Binding an arginine-rich patch on YerC/YecD

Arginine is an awkward thing to bury. Its charged tip is well served by water, and a binder that covers it has to make up for the hydration it takes away. This site on the TrpR protein YerC/YecD mixes arginines with a tyrosine and smaller side chains, spread over helices and loops. Facing it is a 91-residue helical minibinder.

The target sequence: MSVNQRLVNPLTDTLFDAILSLKTRDECYEFFEDLCTINELRDMSQRLEVARMLENGEKYDQIERKTGASTATISRVKRCLKYGADGYLTVLGRLKEKGENK

The starting binder: PSPEERAREILREGMEHLQALNEEGAELAKALEDPAFAASEEGRRAIAALRSQVEEQRELIESLRPYLTEEDYRRQEEGKRKFEEVLRRLQ

Here is the predicted structure of the unmutated complex.
Amino acid sequence: MSVNQRLVNPLTDTLFDAILSLKTRDECYEFFEDLCTINELRDMSQRLEVARMLENGEKYDQIERKTGASTATISRVKRCLKYGADGYLTVLGRLKEKGENK
Amino acid sequence: PSPEERAREILREGMEHLQALNEEGAELAKALEDPAFAASEEGRRAIAALRSQVEEQRELIESLRPYLTEEDYRRQEEGKRKFEEVLRRLQ
Repeated sequence: MSVNQRLVNPLTDTLFDAILSLKTRDECYEFFEDLCTINELRDMSQRLEVARMLENGEKYDQIERKTGASTATISRVKRCLKYGADGYLTVLGRLKEKGENK
Repeated sequence: PSPEERAREILREGMEHLQALNEEGAELAKALEDPAFAASEEGRRAIAALRSQVEEQRELIESLRPYLTEEDYRRQEEGKRKFEEVLRRLQ
């Protein structure tokens, strides 16, 4: 899967290098608390849970109730899962493997 | 809530949803202006995504019709038709 070239730039590369340097969940909380507003982090967390629930076959009603996401958000995440760069699928697959080893 | 309050809420939420669809469609259409991208596998998926977004937009405009002013309806239809034209050109 090729990277969307419209997103590539040195500042974005540096951001991803910083994210890749994080070693623990505590470090993630520290970095993202400094980098993001509370609402920005909440929105990103919401979209990831929406993606997870959609991958598990859950319905819009259930997703709205659990996450508070709007129909617009759910539909956009669904299109990303179907037509996107597979970023959600890659991460969700890795998280599932971690949970299964517990 | 009163029927009037409920109608205003439906319209507000619907218009926010239409705005989100218009923004998503504009992003996809902008990316597809690049012929190299449009010809790539990622571009093929973006075309499919735009097609899916336009269908959702059509359905939402229809469901909101009783609440939309004539002016808002025309504006939303025009926005949708611009994305439809992009899809037509890329066939």

Every structure here is a computed model, and every binding outcome is a prediction rather than a measurement. Each design edits the binder that is the running best and is compared with it.

The first edit is Leu21→Tyr, in the binder's first helix, where leucine only grazes the target's Arg79. All told, the variant is predicted to bind far more weakly. No reliable bound arrangement emerges, perhaps because the ring needs more room than this spot offers.

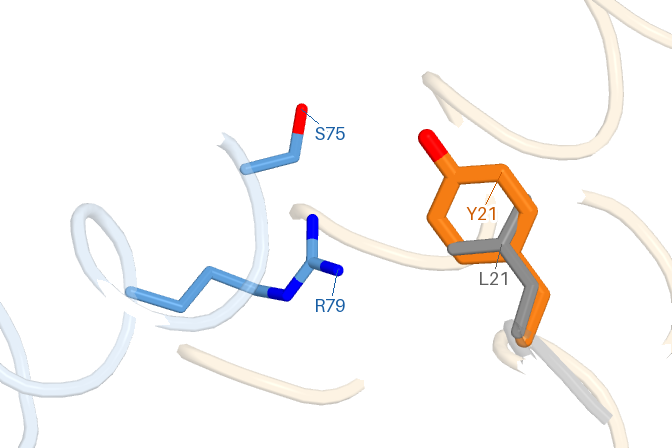
Leu21→Tyr laid onto the earlier pose, with the old side chain gray, the new one orange, and target Ser75 and Arg79 blue. In every panel, a dashed line is a polar contact in that particular model; the discussion ignores those that don't recur across predictions.

Leu21→Asp swaps the same lightly touching leucine for a small acid. This variant behaves as a compromised binder in the prediction, and it too lacks a convincing placement. Leucine's slim contact explains neither loss, though its size and greasiness may help hold the surrounding side chains in place. Leu21 stays.

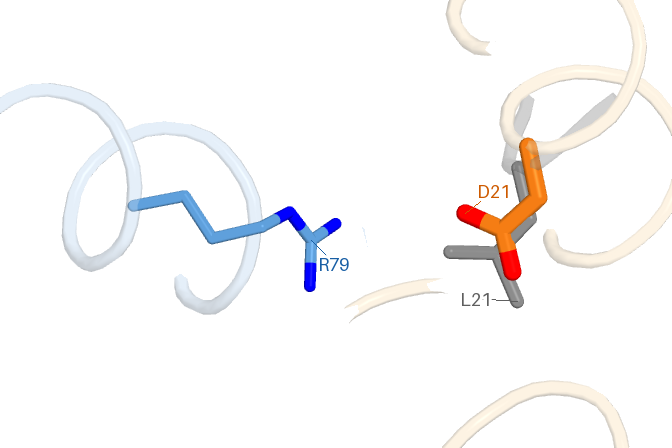
Leu21→Asp laid onto the earlier pose beside target Arg79.

His17→Ile changes a residue one turn back, which rests against the target's Thr71 and Ala72. Here's my read: probably a large loss in predicted affinity. The model cannot settle on a complex, so I can only infer that a flat, polar ring suits this patch better than a branched hydrocarbon.

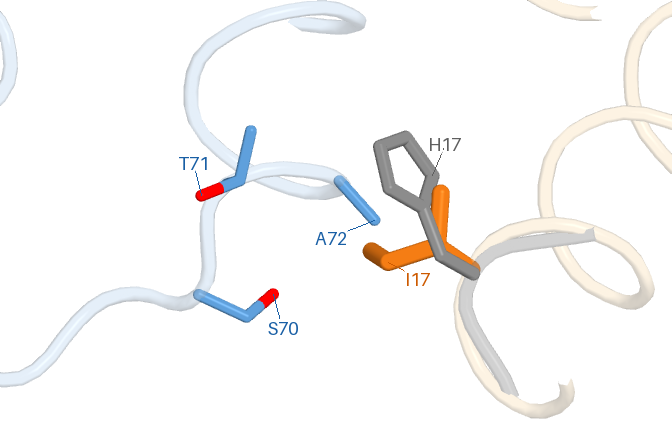
His17→Ile laid onto the earlier pose near target Ser70, Thr71 and Ala72.

Ala31→Asp sits farther along the first helix, where alanine lies against the target's Arg6. All told, the variant is predicted to bind more strongly, and it becomes the running best. Aspartate keeps the packing, adds a salt bridge to Arg6 and hydrogen-bonds to the target's Asn4. The gain likely comes from giving those polar groups a partner, which a methyl group cannot be.

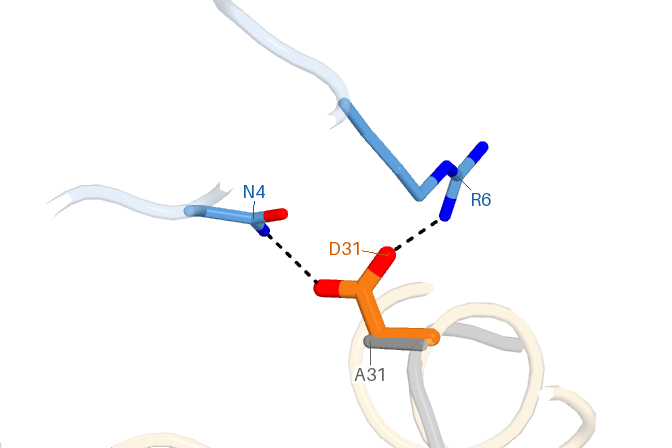
Ala31→Asp with target Asn4 and Arg6.

Glu24→Gln neutralizes a first-helix residue that lies against the target's Arg76 and Arg79 and forms a salt bridge with the latter. The modelled variant behaves as a badly compromised binder, with no dependable docked position. Glutamine has nearly the same shape as glutamate, so the missing charge is the likely cause. Glu24 is kept.

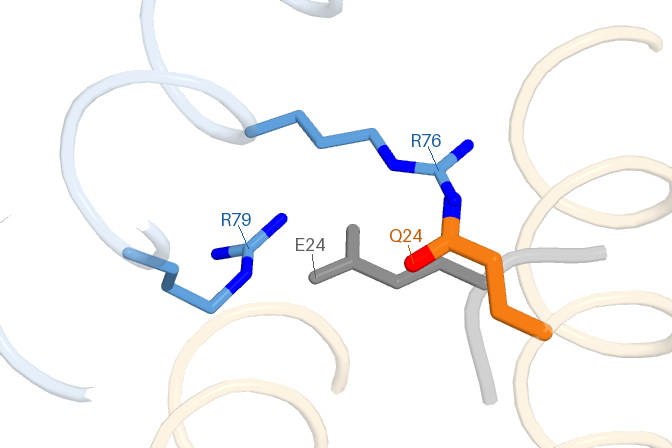
Glu24→Gln laid onto the earlier pose with target Arg76 and Arg79.

Lys30→Glu reverses the charge of a first-helix lysine that touches the target's Arg6, positive beside positive. My read of the prediction: probably no real difference. Glutamate hardly reaches Arg6, while binder Arg45 picks up a hydrogen bond to the backbone of target Ser2. Relief from repulsion may be offset by lost packing, and the running best keeps Lys30.

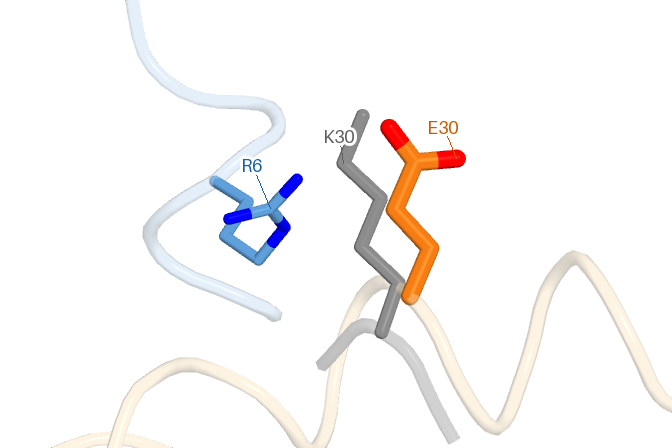
Lys30→Glu beside target Arg6.

Ser52→Asp/Gln53→Thr moves to the third helix. Both old residues touch the target's Arg79, and the serine also meets its Tyr83. All told, this variant is expected to bind more strongly, and both edits are carried forward. Asp52 retains the packing, forms salt bridges with target Arg79 and Lys82, and hydrogen-bonds to Tyr83, while Thr53 hydrogen-bonds to Arg79. Better polar pairing plausibly helps, but this design cannot divide the credit between the edits.

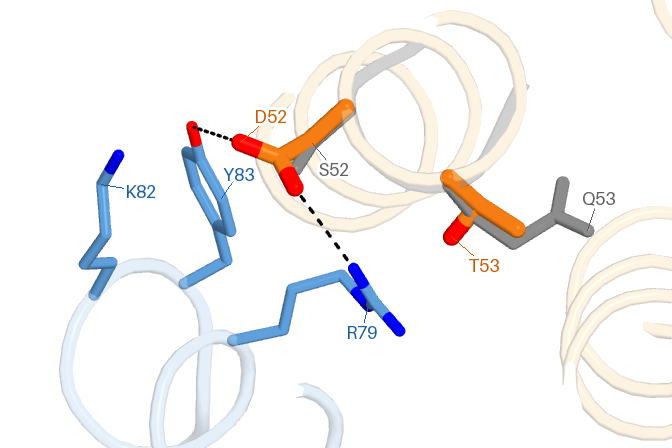
Ser52→Asp/Gln53→Thr with target Arg79, Lys82 and Tyr83.

Ala49→Lys/Leu90→Val alters a third-helix alanine tucked against the target's Tyr83, along with a fourth-helix leucine that has no lasting contact with the target. The variant behaves as a severely compromised binder in the model, which finds no trustworthy complex. A long, charged lysine could crowd the tyrosine, although valine might also disturb the binder's own fold. Neither edit is kept.

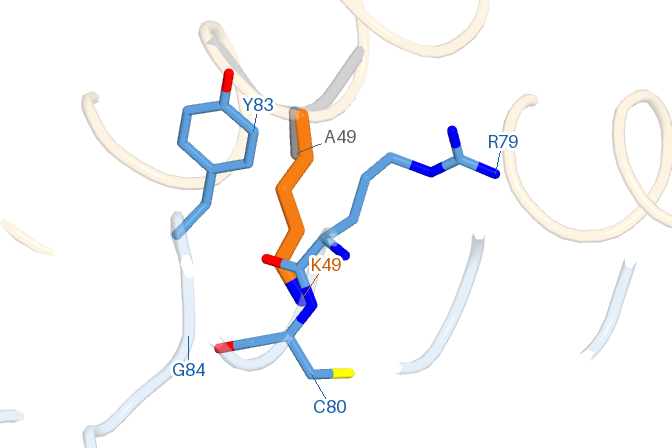
Ala49→Lys laid onto the earlier pose near target Arg79, Cys80, Tyr83 and Gly84.

Asp52→Gln replaces the acid that engages the target's Arg79, Lys82 and Tyr83 with a longer, neutral amide. Here's my read: probably a steep loss in predicted affinity. The binder no longer has a well-defined seat. Since Thr53 is still present, this suggests that the aspartate matters in its own right, through its charge, its compact shape or both.

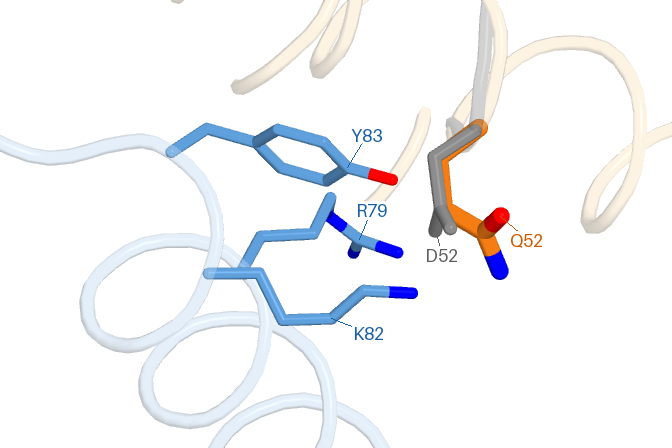
Asp52→Gln laid onto the earlier pose with target Arg79, Lys82 and Tyr83.

Asp31→Gln makes the same exchange at the residue linking the target's Asn4 and Arg6. All told, the variant is predicted to bind much more weakly. Glutamine still hydrogen-bonds to Asn4 but loses both the packing and the salt bridge with Arg6. Elsewhere, binder Glu42 loses its packing against target Ser2, and binder Thr53 its hydrogen bond to target Arg79. The bond to Asn4 alone appears insufficient, and Asp31 stays.

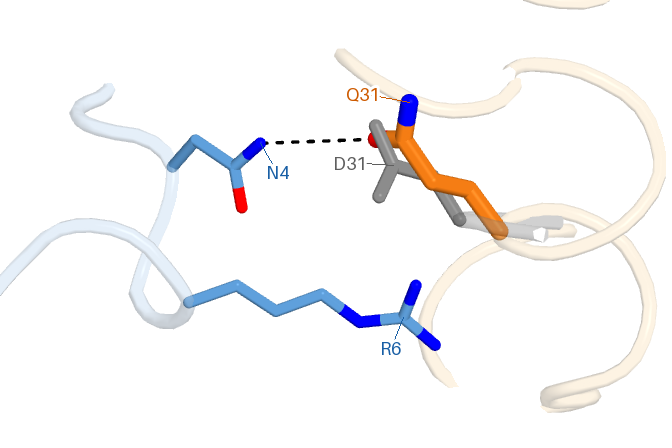
Asp31→Gln with target Asn4 and Arg6.

Glu42→Arg flips a charge early in the third helix, where glutamate leans on the target's Ser2. The modelled variant behaves as an improved binder and becomes the running best. Arginine touches target Ser2 and Ala85 and hydrogen-bonds to the Ser2 backbone. Other binder residues adjust: Glu27 moves its salt bridge from target Arg76 to Arg6, Arg45 gains one with target Asp86 while losing its bond to the Tyr83 backbone, and Asp52 gives up its bridge to target Lys82. The benefit may come from a better hold on the target's loops together with this wider rearrangement.

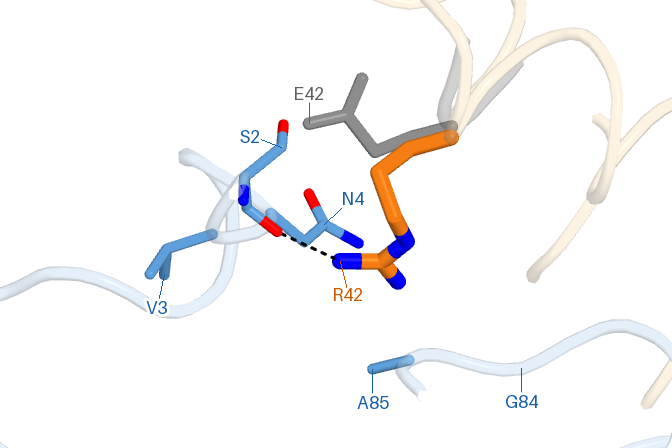
Glu42→Arg with target Ser2, Val3, Asn4, Gly84 and Ala85.

Arg45→Ser shortens a third-helix residue that lies along the target's Tyr83, hydrogen-bonds to its Gly84 backbone and pairs with its Asp86. My read of the model: probably a loss in affinity. Serine retains only the Tyr83 contact. It seems too small to offer anything in exchange for the lost polar bonds.

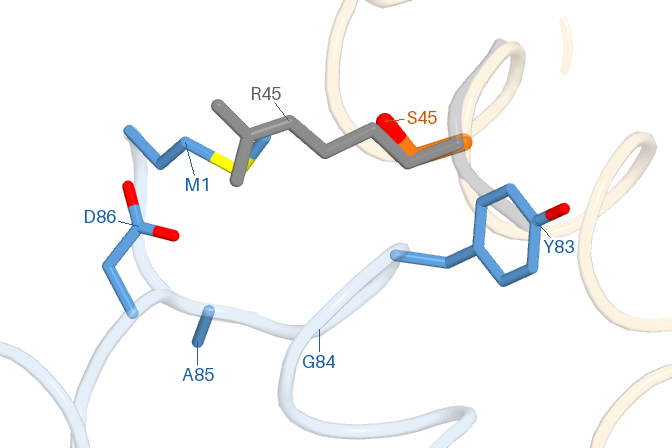
Arg45→Ser with target Met1, Tyr83, Gly84 and Asp86.

Thr53→Asp puts an acid where threonine hydrogen-bonds to the target's Arg79. All told, the variant is computed to bind far more weakly. Aspartate touches Arg79 but forms neither a hydrogen bond nor a salt bridge. With binder Glu24, Asp52 and Glu56 already around that arginine, another negative charge may bring mostly repulsion and the cost of shedding water. Thr53 remains.

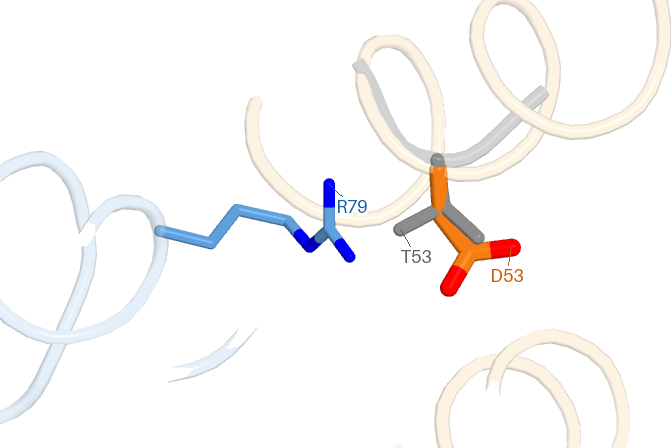
Thr53→Asp beside target Arg79.

Asp31→Ala restores the starting residue in place of the acid bonded to the target's Asn4 and Arg6. In the prediction, this variant behaves as a heavily compromised binder. Alanine merely rests against Arg6, which also loses its salt bridge with binder Glu27 and its contact with binder Lys30. As with glutamine here, the likely lesson is that Arg6 needs an acid at this position, perhaps partly to hold it within reach of other partners.

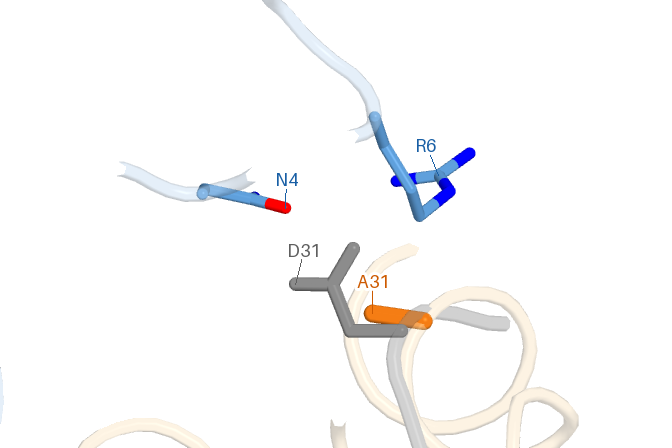
Asp31→Ala with target Asn4 and Arg6.

Arg45→Leu substitutes a hydrocarbon for the arginine that contacts the target's Tyr83, Gly84 and Asp86. Here's my read: probably no real difference in predicted affinity. Leucine nestles against target Met1 and Tyr83, and a backbone hydrogen bond appears between binder Glu27 and target Arg6. Hydrophobic contact seems to compensate for the polar bonds in a way that serine cannot. The running best keeps Arg45.

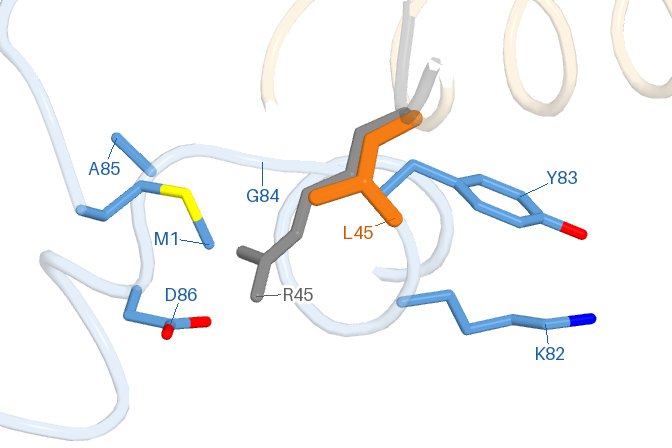
Arg45→Leu with target Met1, Tyr83, Gly84 and Asp86.

Phe37→Leu/Arg45→Gln changes that same arginine together with a second-helix phenylalanine that sits against the target's Asn4. All told, the variant is predicted to bind more weakly. Leu37 only brushes Asn4, and Gln45 touches target Met1 and Tyr83 without arginine's polar bonds. Binder Glu27 swings from target Arg6 back to Arg76, and binder Arg42 trades target Ala85 for Asn4. The lost ring could be responsible, or glutamine may be too polar to compensate as leucine does. The pair is dropped.

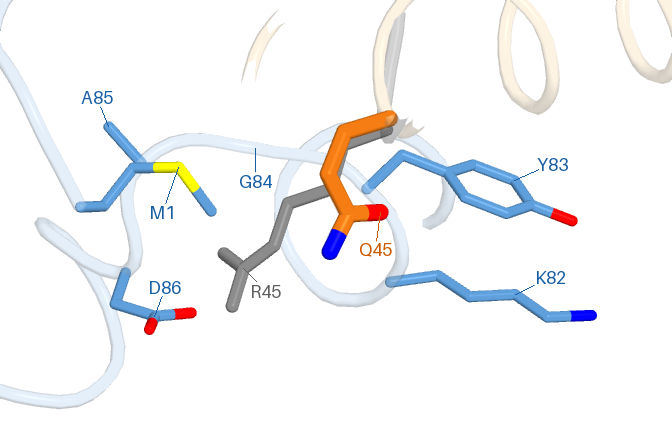
Arg45→Gln with target Met1, Tyr83, Gly84 and Asp86.

Asp52→Tyr places a ring where aspartate touches the target's Tyr83 and forms a salt bridge with its Arg79. The modelled variant behaves as a much poorer binder. Tyrosine still touches both residues, but the salt bridge is gone, as is the hydrogen bond from binder Thr53 to Arg79. Binder Lys30 also ends up near the like charge of target Arg6. Taken with the glutamine result, this suggests that a larger neutral side chain cannot stand in for the short acid.

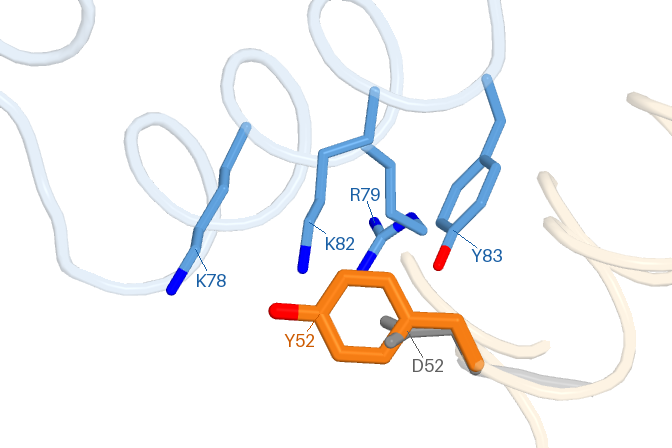
Asp52→Tyr with target Lys78, Arg79, Lys82 and Tyr83.

The best design overall carries Ala31→Asp/Glu42→Arg/Ser52→Asp/Gln53→Thr. It is predicted to bind far better than the start, and its interface is modelled with confidence.

Its sequence: PSPEERAREILREGMEHLQALNEEGAELAKDLEDPAFAASERGRRAIAALRDTVEEQRELIESLRPYLTEEDYRRQEEGKRKFEEVLRRLQ

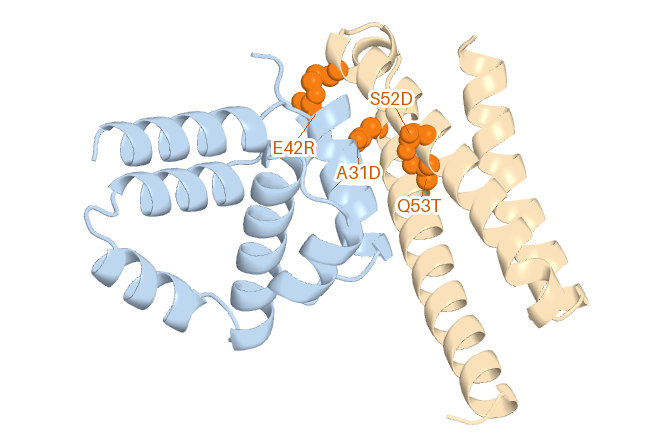
The whole final complex, with the target pale blue, the binder pale orange, and side chains that differ from the start as orange spheres.

The predictions favor well-placed acids facing the target's arginines: Asp31 for Arg6 and nearby Asn4, and Glu24 and Asp52 for Arg79. Binder Glu56 also pairs with Arg79, though no edit tests it. Beside that cluster, position 53 does better with neutral, hydrogen-bonding threonine than with another acid. Against the target's loops, the models prefer arginine at binder position 42, and either arginine or leucine at 45. They also favor keeping His17 against target Thr71 and Ala72, keeping Leu21, and, less certainly, retaining small Ala49 and aromatic Phe37.

The things to avoid are neutralizing the paired acids at 24, 31 and 52, shrinking position 45 to serine, and adding an acid simply because an arginine is near. In these models, a negative charge earns its place where it can actually form the salt bridge.